Binding an exposed strand on a VgrG/Pvc8 family protein

An exposed beta strand poses a chemical problem: its backbone amides and carbonyls must trade water for a partner, while the greasy and charged side chains around it need suitable neighbours. The target here was a contractile injection system protein of the VgrG/Pvc8 family from Xenorhabdus, possibly a single domain of it, and the binder was an 84-residue miniprotein. All structures and binding outcomes were computed, not measured.

Target sequence: MFTLITENLPEQTFAVVDFSLNEPLSSPFRLEATLTCKTPEIDFADVLDKNVAFAVHRNGQVERQITGMVTHFSLQSTGRHRSHYHITIQPPLWRASPDSG

Starting binder: MPKVKQLSELLIVLIFETSEEALDFLRSQGFDALAENLRAAVEEGAPLSSLYFVRRFEHEGNRYEIRGINIKKDGSIEIYARRV

Structure prediction before any mutation:
Amino acid sequence: MFTLITENLPEQTFAVVDFSLNEPLSSPFRLEATLTCKTPEIDFADVLDKNVAFAVHRNGQVERQITGMVTHFSLQSTGRHRSHYHITIQPPLWRASPDSG
Amino acid sequence: MPKVKQLSELLIVLIFETSEEALDFLRSQGFDALAENLRAAVEEGAPLSSLYFVRRFEHEGNRYEIRGINIKKDGSIEIYARRV
């Protein structure tokens, strides 16, 4: 089971449809995901620039967690009952910067 | 001319009443690939791709990078951008 939780929204806001994690040895990771949401009223300001946690759950426990910040967020499609969003998650700049404020 | 709202210290949204206005804006900035992606998303249901979001434009003396696009059911378009 996969979850994606943003810092300003309830944990059940998004369901993960699919994802792609790119972790090259010489570059910061990039996680892209397609999300569904039952409400089409997501305020992008509640998502963009916010902290986010992506987690793999096994037997009710978190097996793996990736944390970062939302760098891109777009409405991909809207159905009658659910909206589909695309999200990009990358490491925050201060994790790699010596003068992070 | 879009309505512009400040969402946070670094984040703004440009609100276009129609997709044609948003397309005109993107083309005026020279963002032809992004404009075509938006046109296809609106008219053909194609997915928007963040590969085209690395575009920068100036607004009131500051530079912004596009971070998201919201295609609304009423036909309006919101383009979210972050100050760089």
């Amino acid at each position: 089971m996969f979850t994606l939780i943003t810092e300003n929204l309830p944990e059940q806001t998004f369901a993960v449809v699919d994802f792609s994690l790119n972790e090259p040895l010489s570059s910061p990771f990039r996680l892209e995901a397609t999300l569904t949401c039952k409400t089409p009223e997501i305020d992008f300001a509640d998502v963009l620039d916010k902290n986010v946690a992506f987690a793999v759950h096994r037997n009710g426990q978190v097996e793996r967690q990736i944390t970062g910040m939302v760098t891109h967020f777009s409405l991909q499609s809207t159905g009658r009952h659910r909206s589909h969003y695309h999200i990009t998650i990358q490491p925050p700049l201060w994790r790699a910067s010596p003068d992070s404020g | 001319m879009p309505k512009v709202k400040q969402l946070s210290e670094l984040l703004i949204v440009l609100i276009f009443e129609t997709s044609e206005e948003a397309l005109d804006f993107l083309r005026s900035q020279g963002f032809d690939a992004l404009a075509e992606n938006l046109r296809a998303a609106v008219e053909e249901g194609a997915p928007l791709s963040s590969l085209y979001f690395v575009r920068r434009f100036e607004h009131e003396g500051n530079r912004y990078e596009i971070r998201g696009i919201n295609i609304k059911k009423d036909g309006s378009i919101e383009i979210y951008a972050r100050r760089v």

The binder's fourth strand began alongside target residues Phe73 to Leu75, joined through the backbone of Arg67 and Ile69. Binder Tyr80 and Leu11 met a hydrophobic patch formed by target Phe44 and Leu48, and binder Arg82 made a salt bridge to target Asp49. Each variant was compared with its parent sequence, the best design up to that point.

R67Y replaced the binder arginine that lay against target His72 and shared a backbone hydrogen bond with Phe73. The change was predicted to hurt binding badly. No reliable bound arrangement emerged, perhaps because a rigid ring fitted poorly where a flexible, charged chain had been.

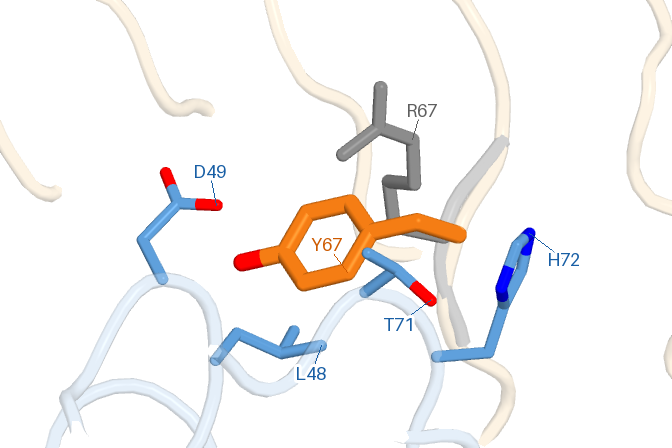
R67Y overlaid on the parent's pose near target Leu48, Asp49, Thr71 and His72, with the old side chain gray, the new one orange and target residues blue. Here and below, any dashes link polar atoms that lie close in one sampled model; the text goes by what most predictions agree on, which may be fewer bonds.

G68I and Y80V together altered a glycine that grazed target Phe73 and Ser74 and the tyrosine covering Phe44 and Leu48. Introducing them sharply lowered predicted binding, and the binder could not be placed with confidence. Crowding at 68 or lost aromatic cover at 80 could each have been responsible.

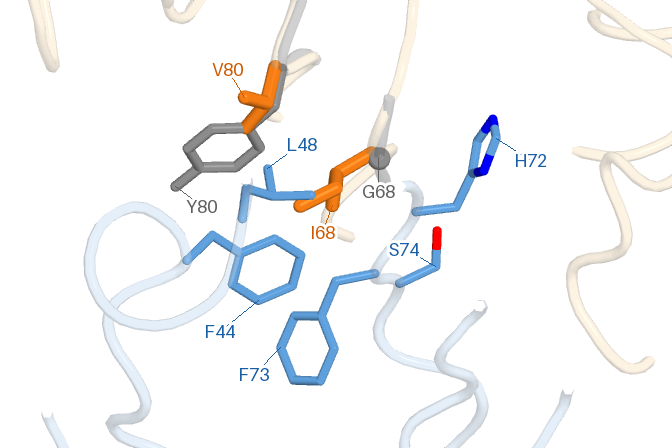
G68I and Y80V overlaid on the parent's pose near target Phe44, Leu48 and Phe73.

R67P put proline in place of the arginine beside target His72 and Phe73. Relative to the parent sequence, the modelled interaction was weaker. Proline kept those contacts and reached target Leu48, but binder Ile69 lost its backbone bonds to Ser74 and Leu75. Proline's constrained backbone probably disturbed the strand pairing.

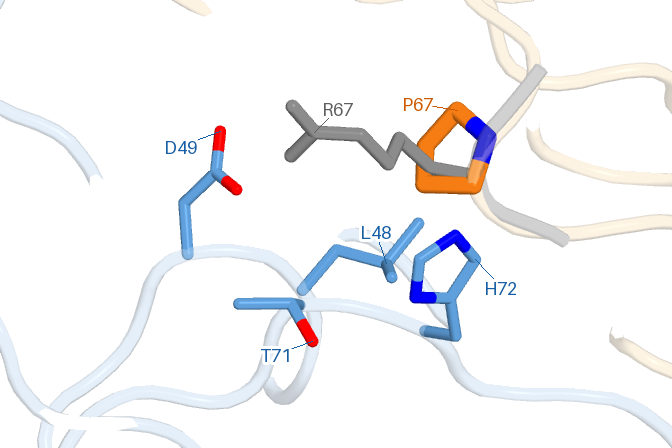
R67P with target Leu48, Asp49, Thr71 and His72.

I66S and R67D changed an isoleucine that brushed target His72 and the arginine resting on it. The pair was predicted to hurt binding severely and gave no dependable complex. Aspartate may have been repelled by target Asp49, though the serine could also have contributed.

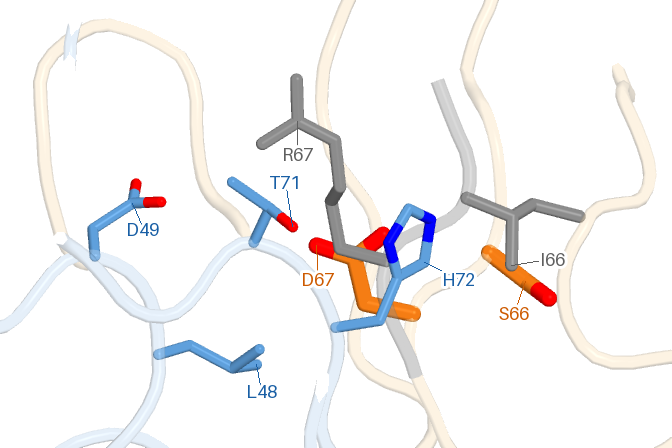
R67D and I66S near target Asp49, Thr71 and His72.

K73N replaced a binder loop lysine that only skimmed target Thr78. Introducing it left predicted binding about the same. Asparagine lay against target Glu41 and hydrogen-bonded to it, but exposed bonds like these may gain little over bonds to water. Lysine stayed.

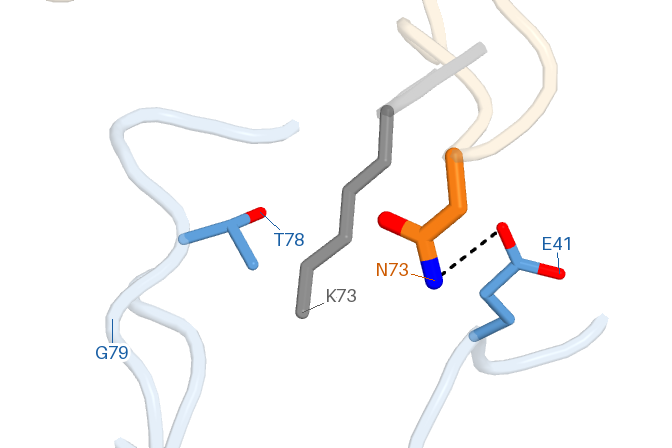
K73N with target Glu41, Thr78 and Gly79.

R67Q exchanged the arginine on target His72 and Phe73 for a neutral amide. It made the computed interaction weaker. Glutamine kept the Phe73 bond, touched target Leu48 and hydrogen-bonded to Asp49 and the Thr71 backbone, but gave up the His72 packing. Every replacement here had fared worse, suggesting that arginine's length and positive charge suited the spot.

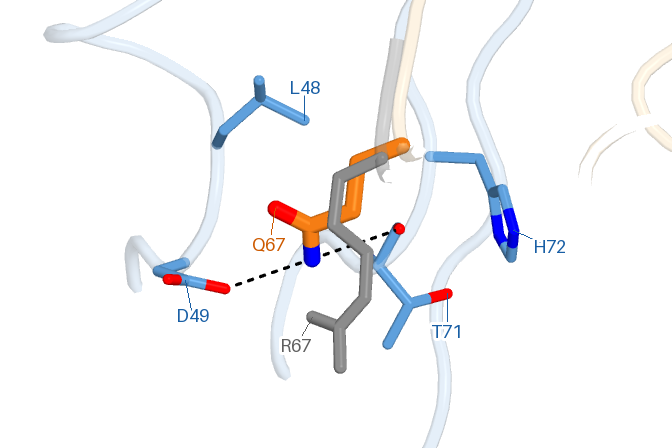
R67Q with target Leu48, Asp49, Thr71 and His72.

S50E changed a binder loop serine that sat against target His72. The change was predicted to be neutral and was not kept. Glutamate formed a salt bridge with target Arg30 and hydrogen bonds with His86 and Thr88, but it also approached Glu32, whose like charge may have cancelled the benefit.

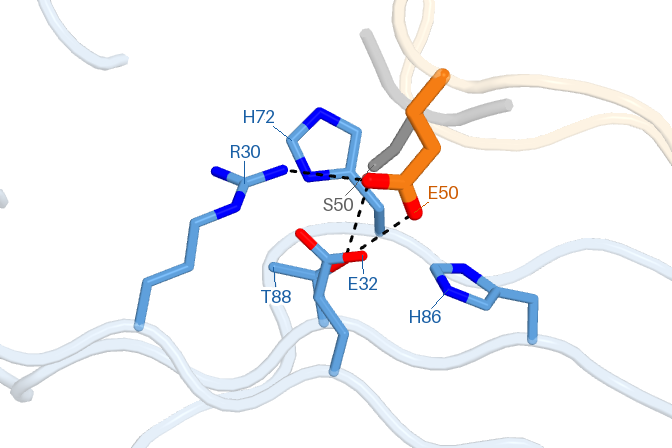
S50E with target Arg30, Glu32, His72, His86 and Thr88.

L48A and I69W altered binder Leu48, lightly touching target Ser74 and Leu75, and Ile69, whose backbone bonded to both. Introducing them lowered predicted binding greatly, leaving no trustworthy pose. A bulky indole may have obstructed the pairing, although the shortened leucine cannot be excluded.

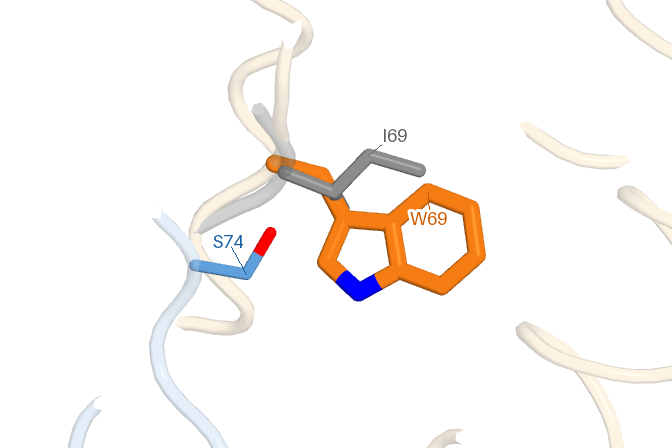
I69W overlaid on the parent's pose beside target Ser74.

K73R lengthened the binder lysine at the fringe of target Thr78. The modelled interaction was neither stronger nor weaker. Arginine made only glancing contact with target Thr78, Gly79, Arg80 and Ser83, apparently too little to matter, and the parent was retained.

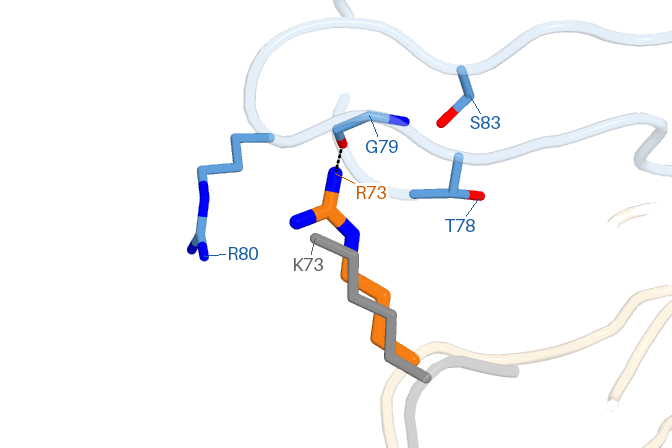
K73R with target Thr78, Gly79, Arg80 and Ser83.

L51S and G68A changed a leucine with no lasting target contact and the glycine beside target Phe73 and Ser74. Together they were predicted to hurt binding. Alanine reached target Phe44, Leu48 and Phe73, and binder Leu48 gained a backbone bond to Leu75, but Ile69 lost its strand bonds and Leu11 left the patch. Even a methyl may have wedged the strands apart, though the serine's role was not separated out.

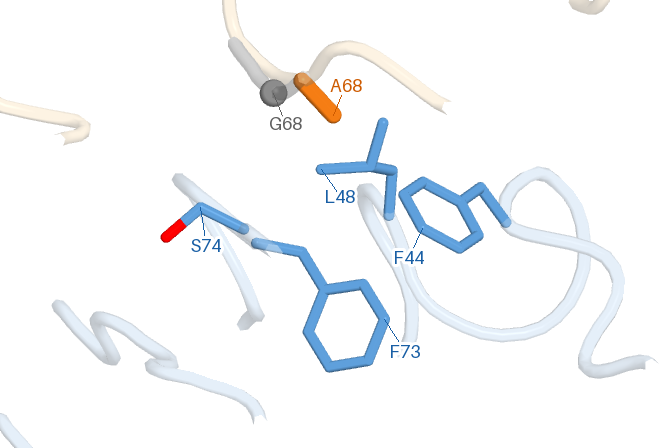
G68A with target Phe44, Leu48, Phe73 and Ser74.

L10Y replaced a binder loop leucine that made no consistent contact with the target. Introducing it raised predicted binding, and this variant became the parent. Tyrosine made no steady contact either. Binder Arg67 gained a hydrogen bond to the target Thr71 backbone while Ser50 left His72, so the benefit was presumably indirect.

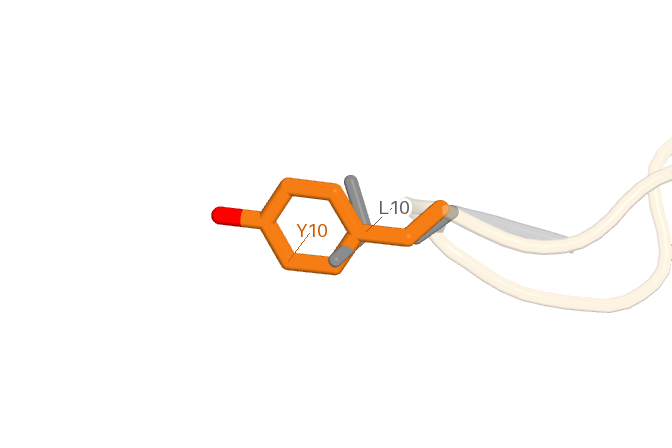
L10Y, with no target residue close enough to draw.

S50R and K72R changed the serine, now clear of the target, and a lysine salt-bridged to target Glu41. Relative to the parent sequence, the computed interaction was stronger, and both were carried forward. Arg50 formed a salt bridge with target Glu32 and a hydrogen bond with His86, Arg72 kept the Glu41 bridge, and binder Phe53 settled against His72. Pairing with Glu32 was a plausible gain, but neither mutation was tested alone.

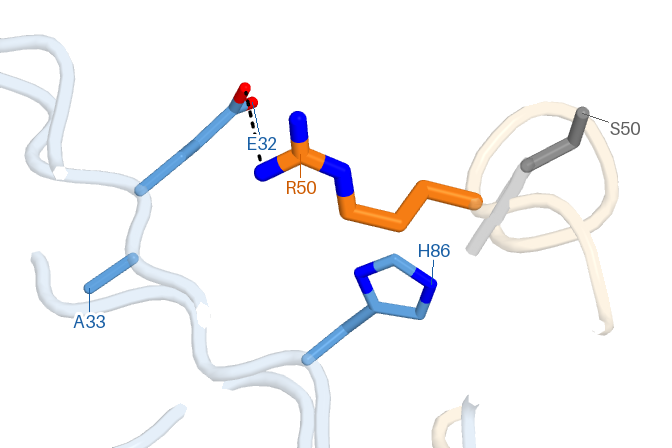
S50R with target Glu32, Ala33 and His86.

E65N replaced a binder strand glutamate with no regular target partner. The change was neutral for predicted binding and was dropped. Asparagine found no partner either, and binder Phe53 slipped off target Ser74 at no evident cost.

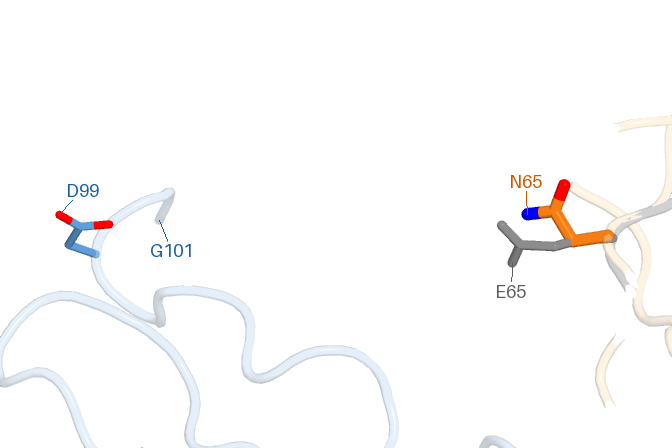
E65N with target Asp99 and Gly101.

N62R changed an asparagine on the same strand, also out of contact. Introducing it left expected binding intact, so the parent stood. Arginine did not engage the target, suggesting that added positive charge offered little without a partner.

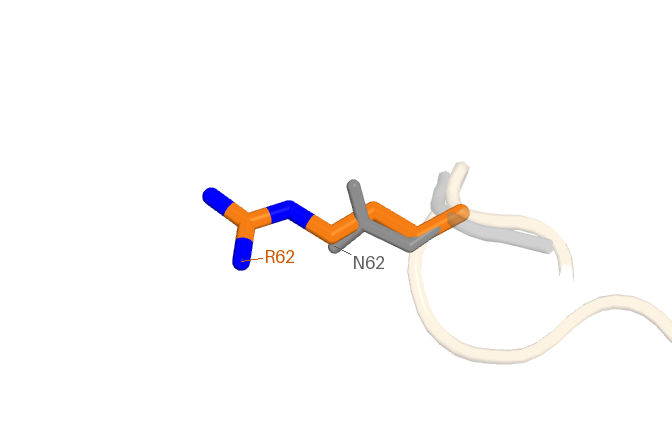
N62R, with no target residue within drawing range.

L11P and A46S altered the leucine resting on target Leu48 and an alanine grazing Gln76. They made the modelled interaction much weaker. Serine still grazed Gln76, but proline lost the target, the binder shifted, and its Arg82 no longer lay against Asp49. Binder Tyr10 and Arg67 moved onto target Leu48 without making up the loss. Proline seemed the likelier cause, since it removed both a hydrophobic contact and a strand's backbone NH.

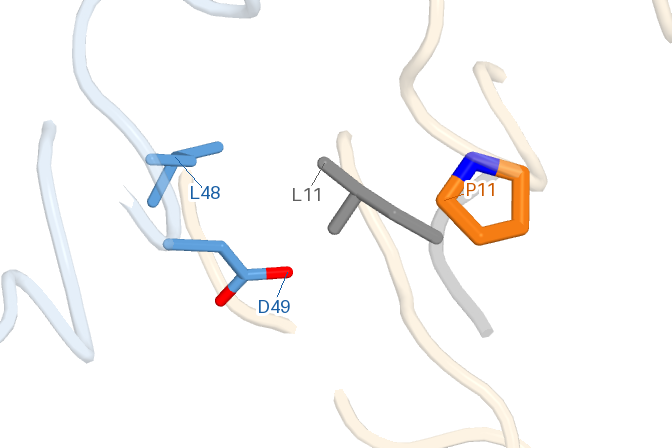
L11P with target Leu48 and Asp49.

Y52P replaced a binder loop tyrosine that had no stable target contact. The change was predicted to help binding and joined the parent sequence. Proline also stayed clear, while binder Leu48 gained contact with target Gln76 and Phe53 left His72 and Ser74. Proline may have stiffened the loop in a useful shape, though the contacts alone did not explain the gain.

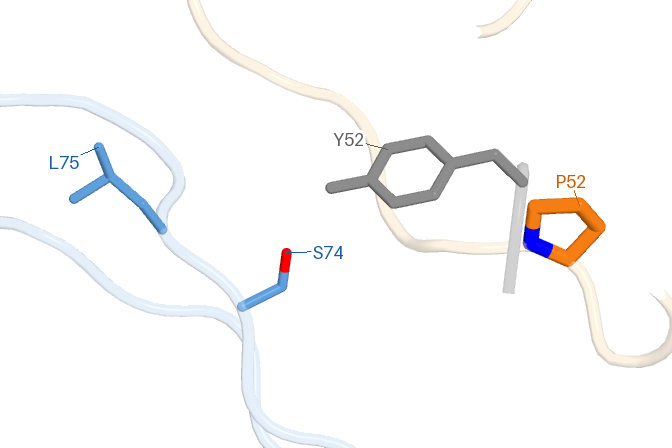
Y52P with target Ser74 and Leu75.

E65Q removed the charge from the glutamate, which now brushed target His72. Introducing it left predicted binding essentially unchanged, and it was not adopted. Glutamine made no lasting contact; as with asparagine, the charge here seemed unimportant.

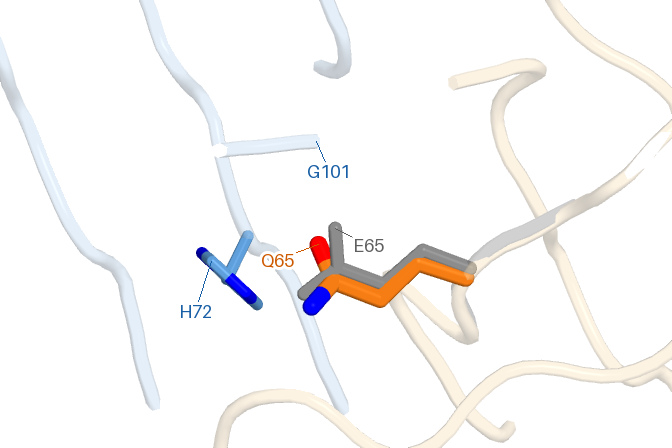
E65Q with target His72 and Gly101.

P47A changed a binder loop proline at the edge of target Gln76 and Ser77. The computed interaction was neither stronger nor weaker, and proline stayed. Alanine still skimmed Gln76, so the ring appeared dispensable.

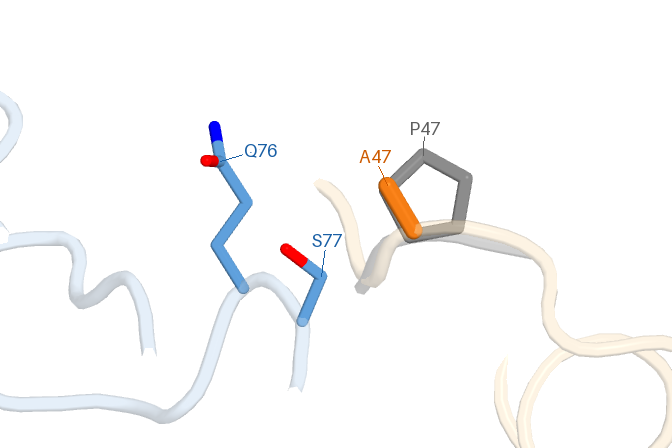
P47A with target Gln76 and Ser77.

Y80S removed the binder ring spanning target Phe44 and Leu48. The change was predicted to hurt binding badly. Serine touched only Phe44, and although binder Leu7 and Val13 moved onto that residue, binder Leu48 and Ile71 lost their hold on target Leu75. As the earlier valine variant had hinted, the patch probably needed a large side chain here.

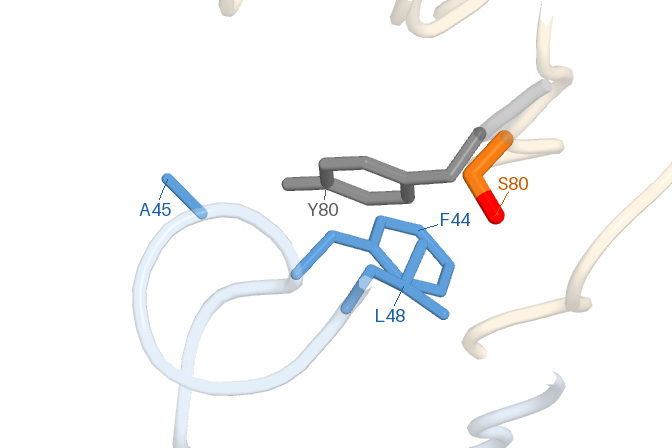
Y80S with target Phe44, Ala45 and Leu48.

The best design carried L10Y, S50R, Y52P and K72R. It had a confidently modelled interface and was predicted to bind far better than the start.

Final binder: MPKVKQLSEYLIVLIFETSEEALDFLRSQGFDALAENLRAAVEEGAPLSRLPFVRRFEHEGNRYEIRGINIRKDGSIEIYARRV

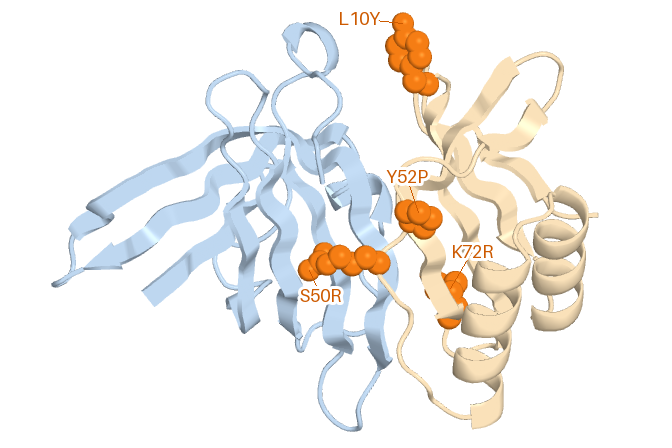
The final complex, with the target pale blue, the binder pale orange and side chains that differ from the start as orange spheres.

The predictions favored a binder that paired its backbone with target Phe73 to Leu75 through positions 67 and 69, with binder Leu48 extending the pairing to Gln76. Arginine was preferred at 67, against His72 and the Thr71 backbone. Glycine at 68 and isoleucine at 69 looked safest, although they were only changed alongside other mutations. The target's Phe44 and Leu48 patch favored a large aromatic at binder position 80, supported by Leu11.

Around that core, the best models placed positive side chains by target acids: Arg82 at Asp49, Arg72 at Glu41 and Arg50 against Glu32, though that last contact was no longer a salt bridge in the final model. Tyr10 and Pro52 were favored without directly holding the target, while positions 47, 62, 65 and 73 tolerated the mutations tried. The predictions argued against proline in the contacting strands, added bulk along the paired backbone, a small residue at 80, and extra side-chain contacts gained at the expense of strand hydrogen bonds.